# A minibinder for a tail assembly chaperone

The binder covers a largely helical surface of the target, a tail assembly chaperone protein, reaching onto a neighbouring strand and a short loop. It is an 88-residue minibinder whose first helix makes most of the starting contacts. None of these binders has been made or tested, and all structures and binding effects are computed predictions.

Target sequence: MSALSAFLHPTVTTEEKEVIISKRFLGEDGKPVPFRIRSLTQEENSACNKAATRNIKVNGGYQEKTNQNEYISRIIVAATLEPDFASAEVCEHFGTKDPIQVPNKMLLAGEFAKLSAAILELSGFEQNLDDEAKN

Starting binder: DDEEEFESEELINRIYLLLFIIVAKSDDFRDFVEETDIDNEDFQDLMDEIFDELMELIKLGEIKNYEEYKRYVLIILRQVLRRYRRRQ

The predicted pose of the binder on its target:
């Protein structure tokens, strides 16, 4: 395998992980069911950011403004494999047609924070900032 | 005129995501959510309060690297959580 081939055909395209977010989600055996998450690519992260960003009018001009909760909610929906927040069954259960609203309806504040942090860590976000700090 | 030197929306968003990671992994926040039934709207307000204080310190040049950022996040988190508990 040539060096270029290694970059074109990585052994893993994304990473997956199971994480116990809460004891509130129990299986039939009475044990906590893990959330199954995956890493996001930079392209996917940027898409979530852009989708959560609006142009707002400030002092006669326009300024981009990101809704931070929406940005994180979009990250959760994009990166969570199980439960599938975008499934019709899950959305219907929580009374919405918009998957982006499901994480805030399903999760307590601590659970929302824990799940999002797990996804961001799996996606390597914290490592990039460490590299910036060393420069 | 030059582009803005220090504050783009993308950089602000990256700083906010890092704040979220540090808070979510902290013992202080874990203990807090076990003690307190905070709703999601109040949680968002607490995060915004912490973030606003951090951005002010960054503007003042008080935070120069990632290790200092983590340290101030935890200090401010403790202060914000204490203020929230007093209001309850």
């Amino acid at each position: 395998m040539s060096a270029l081939s290694a970059f074109l055909h990585p052994t893993v395209t994304t990473e997956e992980k199971e994480v116990i977010i809460s004891k509130r989600f129990l299986g039939e055996d009475g044990k906590p069911v893990p959330f199954r998450i995956r890493s996001l690519t930079q392209e996917e992260n940027s898409a979530c950011n852009k989708a959560a960003t609006r142009n707002i009018k400030v002092n006669g001009g326009y300024q981009e403004k990101t809704n931070q909760n929406e940005y994180i909610s979009r990250i959760i929906v994009a990166a969570t494999l199980e439960p599938d927040f975008a499934s019709a069954e899950v959305c219907e259960h929580f009374g919405t047609k918009d998957p982006i609203q499901v994480p805030n309806k399903m999760l307590l504040a601590g659970e929302f924070a824990k799940l999002s942090a797990a996804i961001l860590e799996l996606s390597g976000f914290e490592q990039n900032l460490d590299d910036e700090a060393k420069n | 005129d030059d582009e803005e030197e220090f504050e783009s929306e993308e950089l602000i968003n990256r700083i906010y995501l890092l704040l979220f990671i540090i808070v979510a992994k902290s013992d202080d926040f874990r203990d807090f959510v076990e003690e307190t039934d905070i709703d999601n709207e109040d949680f968002q307000d607490l995060m915004d309060e912490i973030f606003d204080e951090l951005m002010e310190l960054i503007k003042l040049g008080e935070i120069k690297n990632y290790e200092e950022y983590k340290r101030y996040v935890l200090i401010i988190l403790r202060q914000v959580l204490r203020r929230y508990r007093r209001r309850q």

Each design mutates the running best, initially the starting binder, and is compared with it.

## The first helix and the periphery

The first design changes binder asparagine 13 to aspartate, and predicted affinity falls. Asn13 hydrogen-bonds to target Thr66 and Gln68 and rests against Tyr71. Aspartate keeps those bonds and adds one to target Asn49, but loses the Tyr71 contact. A charge may be harder to accommodate here than a neutral amide.

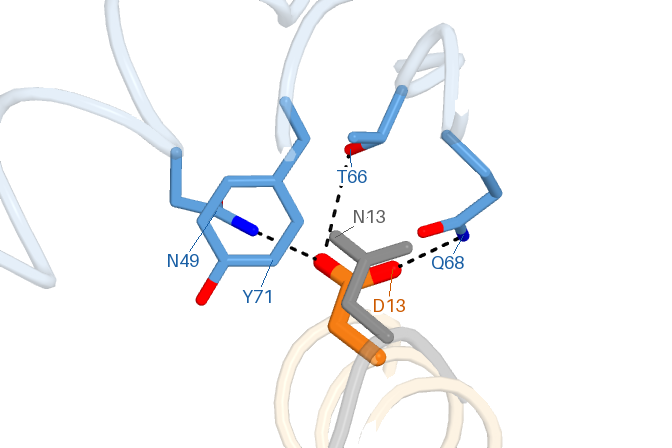
Binder asparagine 13 (old side chain, gray) to aspartate (new, orange), with target Asn49, Thr66, Gln68 and Tyr71 in blue. Here and below, any dashes link polar atoms that lie close in one sampled model; the text counts only contacts that most of the models share.

Changing glutamate 67 to arginine, in the binder's fourth helix, is predicted to be neutral. Neither side chain makes lasting contact with the target, which probably explains why reversing the charge matters so little. The starting binder stays.

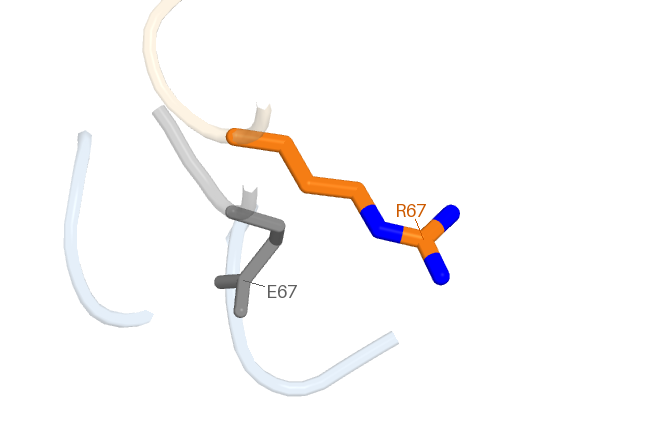
Binder glutamate 67 to arginine, with no target residue near enough to draw.

Next come glutamate 9 to tryptophan and phenylalanine 43 to lysine, a pair that ranks lower. Binder Glu9 lies along the target strand from Glu64 to Thr66, hydrogen-bonding to Thr66, while Phe43, in the third helix, sits on target Ala109. The mutant's placement is too uncertain for its contacts to be interpreted.

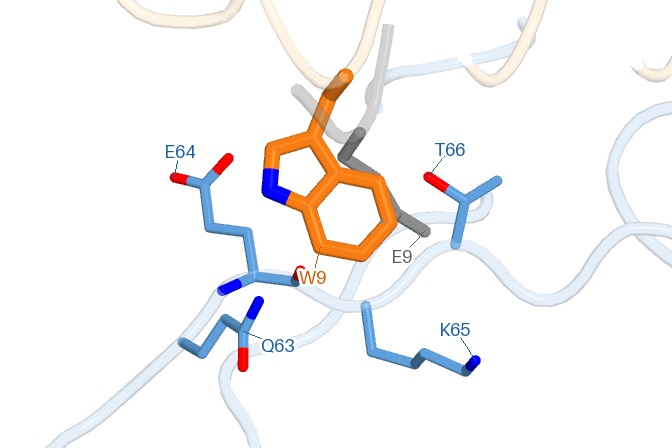
Binder glutamate 9 to tryptophan, beside target Glu64, Lys65 and Thr66.

## The patch around target Ala109

Mutating binder asparagine 40 to methionine is predicted to boost binding. Asn40, in the third helix, hydrogen-bonds to the backbone of target Asn104, Leu107 and Ala109. Methionine gives up these bonds and instead lies against Ala109 and Phe112. Covering this nonpolar patch is plausibly worth more than hydrogen bonds that water could also supply. Met40 is carried forward.

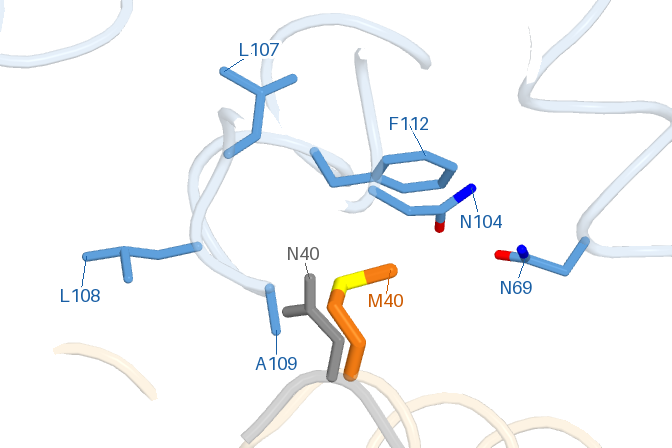
Binder asparagine 40 to methionine, near target Asn104, Leu107, Ala109 and Phe112.

With binder phenylalanine 43 changed to tryptophan, the design is inferior by the score. Both rings touch target Ala109, so the larger one finds no new partner. It may fit less comfortably, though the contacts do not show why.

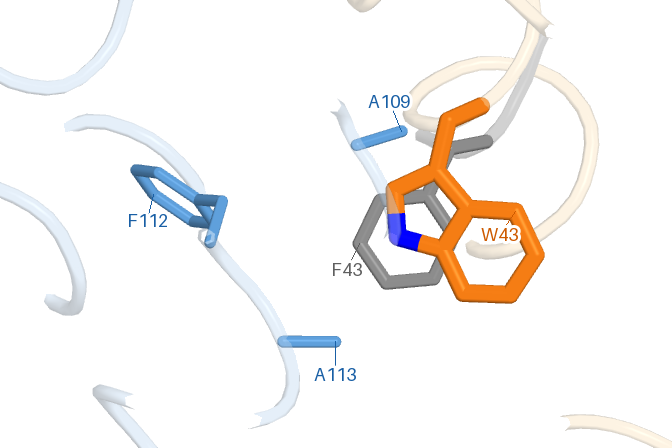
Binder phenylalanine 43 to tryptophan, with target Ala109, Phe112 and Ala113.

Glutamate 9 to leucine, together with phenylalanine 43 to glutamine, makes predicted affinity fall sharply. Binder Leu9 touches target Glu64 but cannot hydrogen-bond to Thr66. Gln43 still touches target Ala109 and bonds to its backbone, while binder Phe29 loses contact with target Ala113. Replacing a ring with an amide on a nonpolar patch could be costly, but the two mutations cannot be separated.

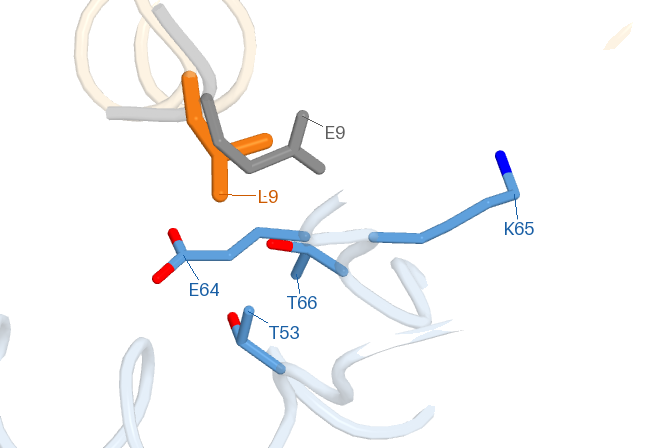
Binder glutamate 9 to leucine, beside target Thr53, Glu64, Lys65 and Thr66.

## The rim of the interface

The following design combines glutamine 44 to asparagine with tyrosine 66 to histidine, and it ranks higher. Binder Asn44, in the third helix, keeps the hydrogen bond to target Asn69 with a shorter side chain that has less freedom to lose. In the fourth helix, Tyr66 bonds to target Glu126, whereas His66 rests on Ala133. Either change could be responsible, and both join Met40 in the running best.

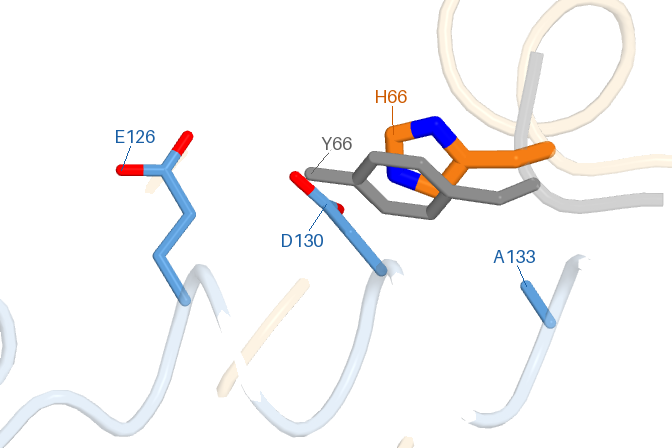
Binder tyrosine 66 to histidine, with target Glu126, Asp130 and Ala133.

Predicted affinity holds about level with glutamate 9 to glycine and leucine 18 to phenylalanine, so neither is adopted. Binder Gly9 lets go of the target strand, and Asn13 loses its bonds to target Thr66 and Gln68. Phe18 touches target Leu129, as leucine does. Either the strand contacts contribute little or the larger ring offsets their loss.

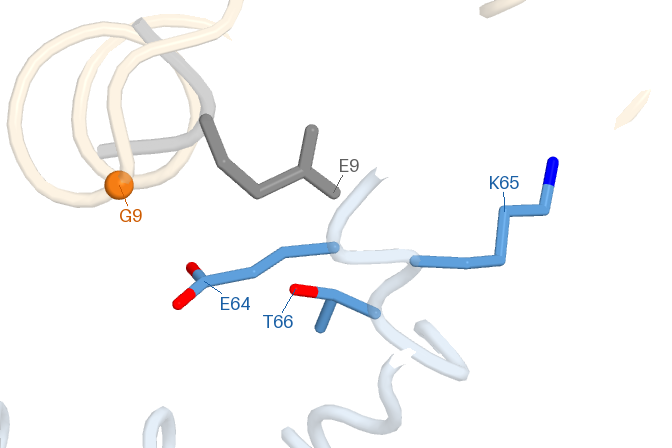
Binder glutamate 9 to glycine, next to target Glu64, Lys65 and Thr66.

## The target strand and the surface around Ala113

Pairing glutamate 9 to arginine with phenylalanine 29 to aspartate is predicted to be strongly deleterious. Binder Arg9 trades its Thr66 bonds for a salt bridge with target Glu64 and a hydrogen bond to Asn49. In the binder's second helix, Asp29 abandons the contact that phenylalanine makes with target Ala113. New polar contacts, including a salt bridge from binder Glu34 to target Lys114, do not rescue the design.

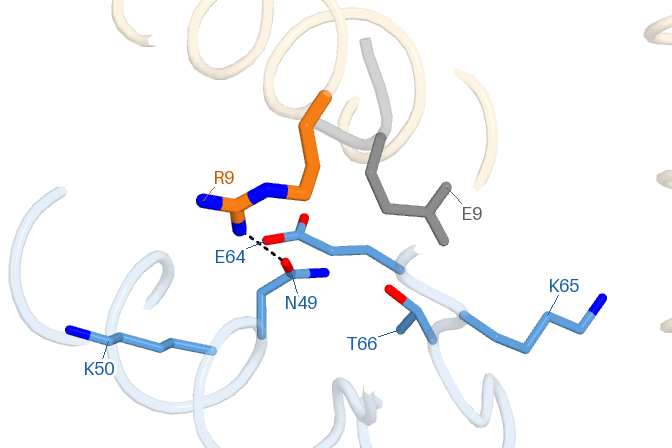
Binder glutamate 9 to arginine, with target Asn49, Glu64, Lys65 and Thr66.

Alanine 24 to glycine plus phenylalanine 29 to isoleucine ranks far lower. Both original binder residues rest on target Ala113. Gly24 only grazes the surface, and Ile29 makes no consistent contact. A small target side chain like alanine probably needs the binder to supply the bulk, and glycine may also loosen the first helix.

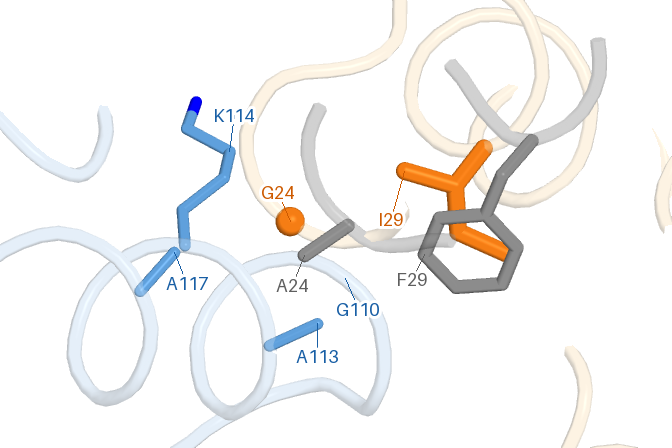
Binder alanine 24 to glycine and phenylalanine 29 to isoleucine, around target Gly110, Ala113, Lys114 and Ala117.

Binder asparagine 13 to aspartate, now made in the running best, is predicted to diminish binding. Here Asn13 hydrogen-bonds to target Asn49, Thr66 and Gln68 and touches Tyr71, while aspartate merely touches Asn49. Binder Glu9 also loses its bonds to Thr66 and sits close to the like-charged target Glu64. Another negative charge seems poorly suited to this corner.

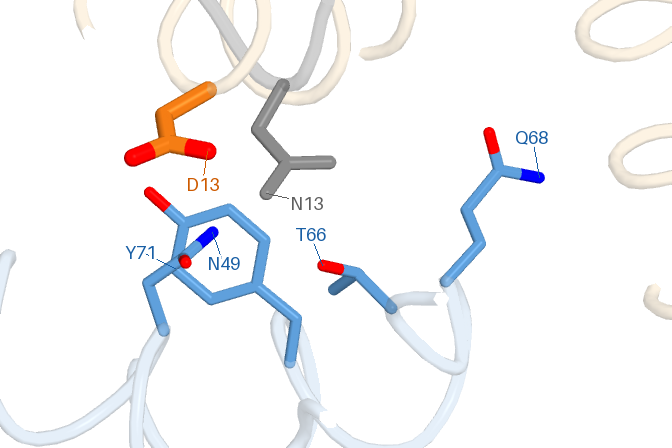
Binder asparagine 13 to aspartate, among target Asn49, Thr66, Gln68 and Tyr71.

A design carrying leucine 18 to arginine and phenylalanine 43 to lysine is inferior by the score. Binder Arg18 still touches target Leu129. Lys43 keeps target Ala109 but loses Phe112, which the ring reaches in the running best, and binder Asn44 no longer bonds to target Asn69. Both mutations put charge against nonpolar partners, so either could be the cause.

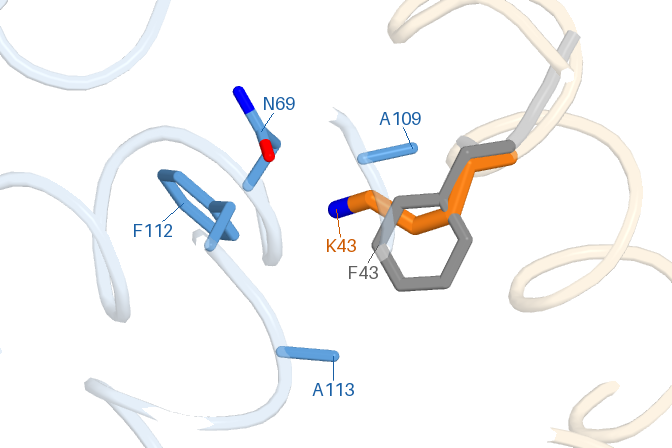
Binder phenylalanine 43 to lysine, with target Asn69, Ala109, Phe112 and Ala113.

On its own, binder glutamate 9 to glutamine is predicted to be neutral and is not retained. The amide keeps a hydrogen bond to target Thr66, although the backbone bond and the packing along the strand disappear. Binder Asn13 also loses its bond to target Gln68. Position 9 apparently does not need its charge.

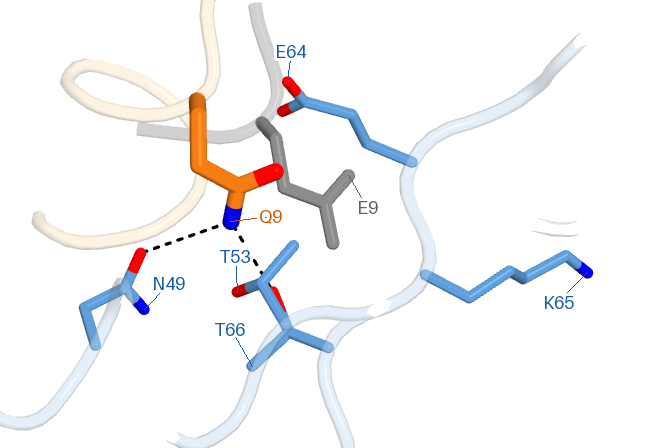
Binder glutamate 9 to glutamine, near target Asn49, Glu64, Lys65 and Thr66.

When asparagine 13 to aspartate is combined with phenylalanine 29 to glutamine, predicted affinity falls steeply. Of its former contacts, binder position 13 keeps only a bond to target Asn49, and Gln29 just brushes target Gly110 and Ala113. The drop exceeds that for Asp13 alone, suggesting that losing the Phe29 ring adds a cost of its own.

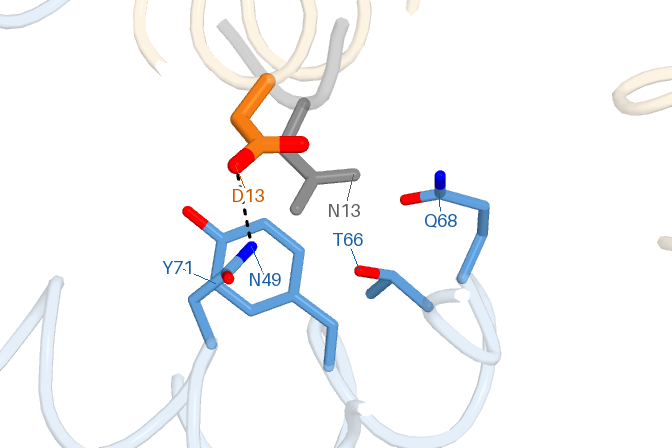
Binder asparagine 13 to aspartate, facing target Asn49, Thr66, Gln68 and Tyr71.

## Around target Gln68 and Asn69

Asparagine 44 to aspartate with histidine 66 to isoleucine ranks lower. Binder Asp44 still hydrogen-bonds to target Asn69, and Ile66 still touches target Ala133. The contacts therefore leave this result unexplained.

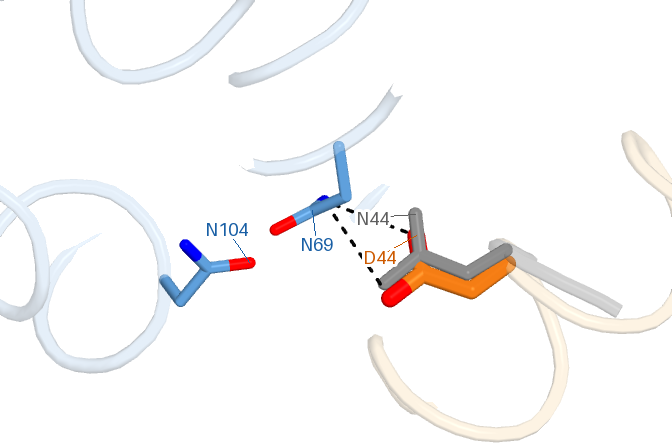
Binder asparagine 44 to aspartate, with target Asn69 and Asn104.

Two mutations in the binder's third helix, phenylalanine 51 to glutamate and glutamate 53 to glutamine, are together predicted to be deleterious. Phe51 hardly reaches target Gln68, whereas Glu51 packs against it and forms a hydrogen bond. Binder Asn13, meanwhile, loses its own bond to Gln68. Position 53 has no stable target contact in either form.

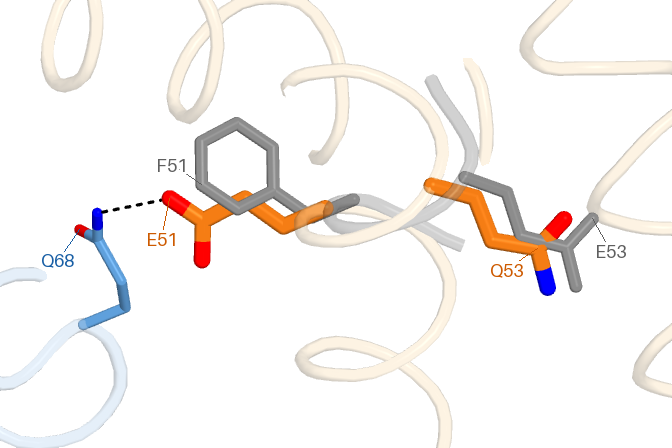
Binder phenylalanine 51 to glutamate and glutamate 53 to glutamine, with target Gln68.

Binder phenylalanine 51 to glutamate alone also lowers predicted affinity. The new hydrogen bond to target Gln68 appears again, so this mutation is enough to incur a penalty despite adding contact. The ring may support the binder's own core, or the carboxylate may be costly to take out of water.

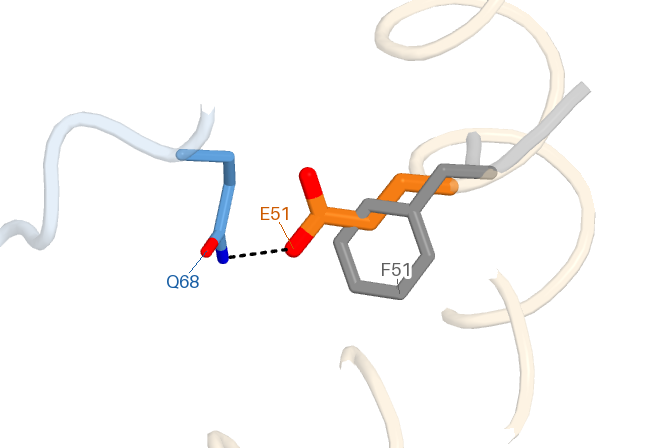
Binder phenylalanine 51 to glutamate, beside target Gln68.

## The centre of the interface

Changing binder phenylalanine 20 to tyrosine is predicted to diminish binding. Both rings, projecting from the first helix, contact target Ile72, Phe112, Ala113 and Ser116. The added hydroxyl gains no hydrogen bond to the target, and may bring unwelcome bulk and polarity to a mostly nonpolar site.

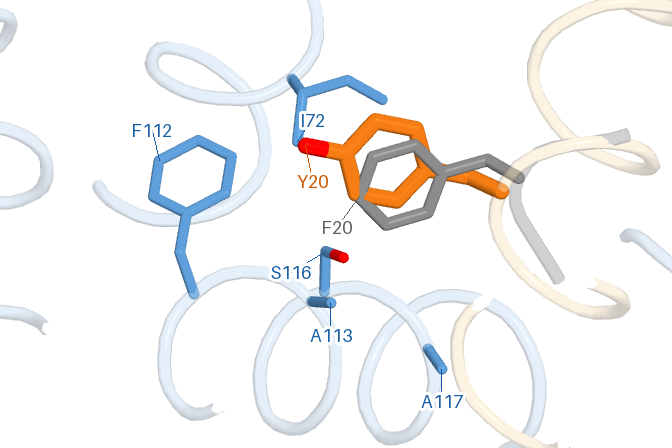
Binder phenylalanine 20 to tyrosine, among target Ile72, Phe112, Ala113 and Ser116.

With glutamate 9 to glutamine and phenylalanine 20 to methionine, predicted affinity rises. Binder Gln9 touches target Glu64 and bonds to Thr66. Met20 keeps target Ala113 and Ser116 but gives up Ile72 and Phe112, while binder Phe29 gains target Gly110. Since Gln9 alone is predicted to be neutral in the same background, methionine is the likelier source of the gain, though it is never tried singly. A slimmer, flexible side chain may let the surfaces settle together more easily. Both mutations are kept.

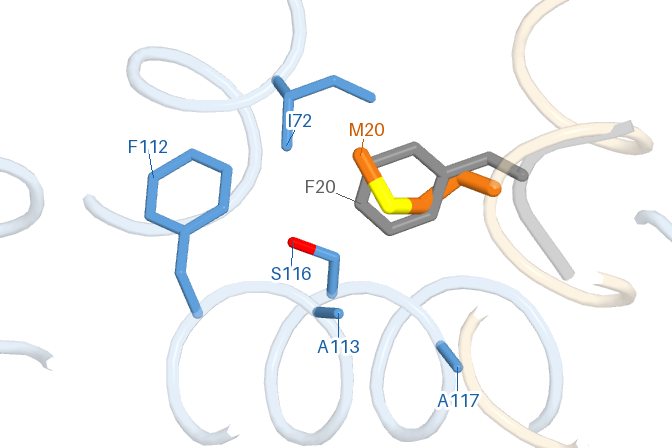
Binder phenylalanine 20 to methionine, among target Ile72, Phe112, Ala113 and Ser116.

## What the target asks of a binder

This last design is the best overall, ranking far above the start with a confidently predicted interface. It carries the binder substitutions Gln9, Met20, Met40, Asn44 and His66.

Final binder: DDEEEFESQELINRIYLLLMIIVAKSDDFRDFVEETDIDMEDFNDLMDEIFDELMELIKLGEIKNHEEYKRYVLIILRQVLRRYRRRQ

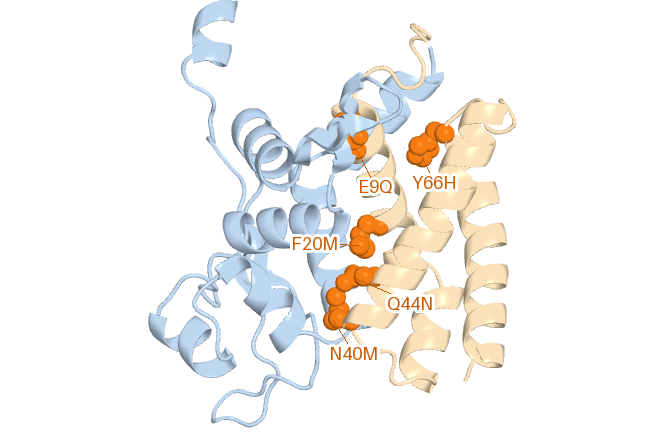
The final complex, with the target pale blue, the binder pale orange and side chains that differ from the start as orange spheres.

The predictions favor nonpolar cover for the target helix bearing Ala109, Gly110, Phe112 and Ala113. Methionine suits binder position 40 and apparently position 20. Phenylalanine is preferred at 43, and at 29 alongside Ala24, although the evidence for those last two comes from paired mutations. Binder Tyr16, Leu17 and Ile21 extend the cover over target Tyr71, Ile72, Leu120 and Phe125, and Lys25 forms a salt bridge with target Glu121, but these binder positions are never varied.

At the polar rim, the predictions favor a neutral amide at binder position 13, facing target Asn49, Thr66 and Gln68, and Asn44 against target Asn69 in combination with His66. Position 9 accepts glutamate or glutamine. They argue against acids at binder positions 13 and 51, enlarging the rings at 20 and 43, and polar replacements at 29 and 43. On this surface, the fit of nonpolar side chains appears to be a better guide to predicted affinity than added hydrogen bonds.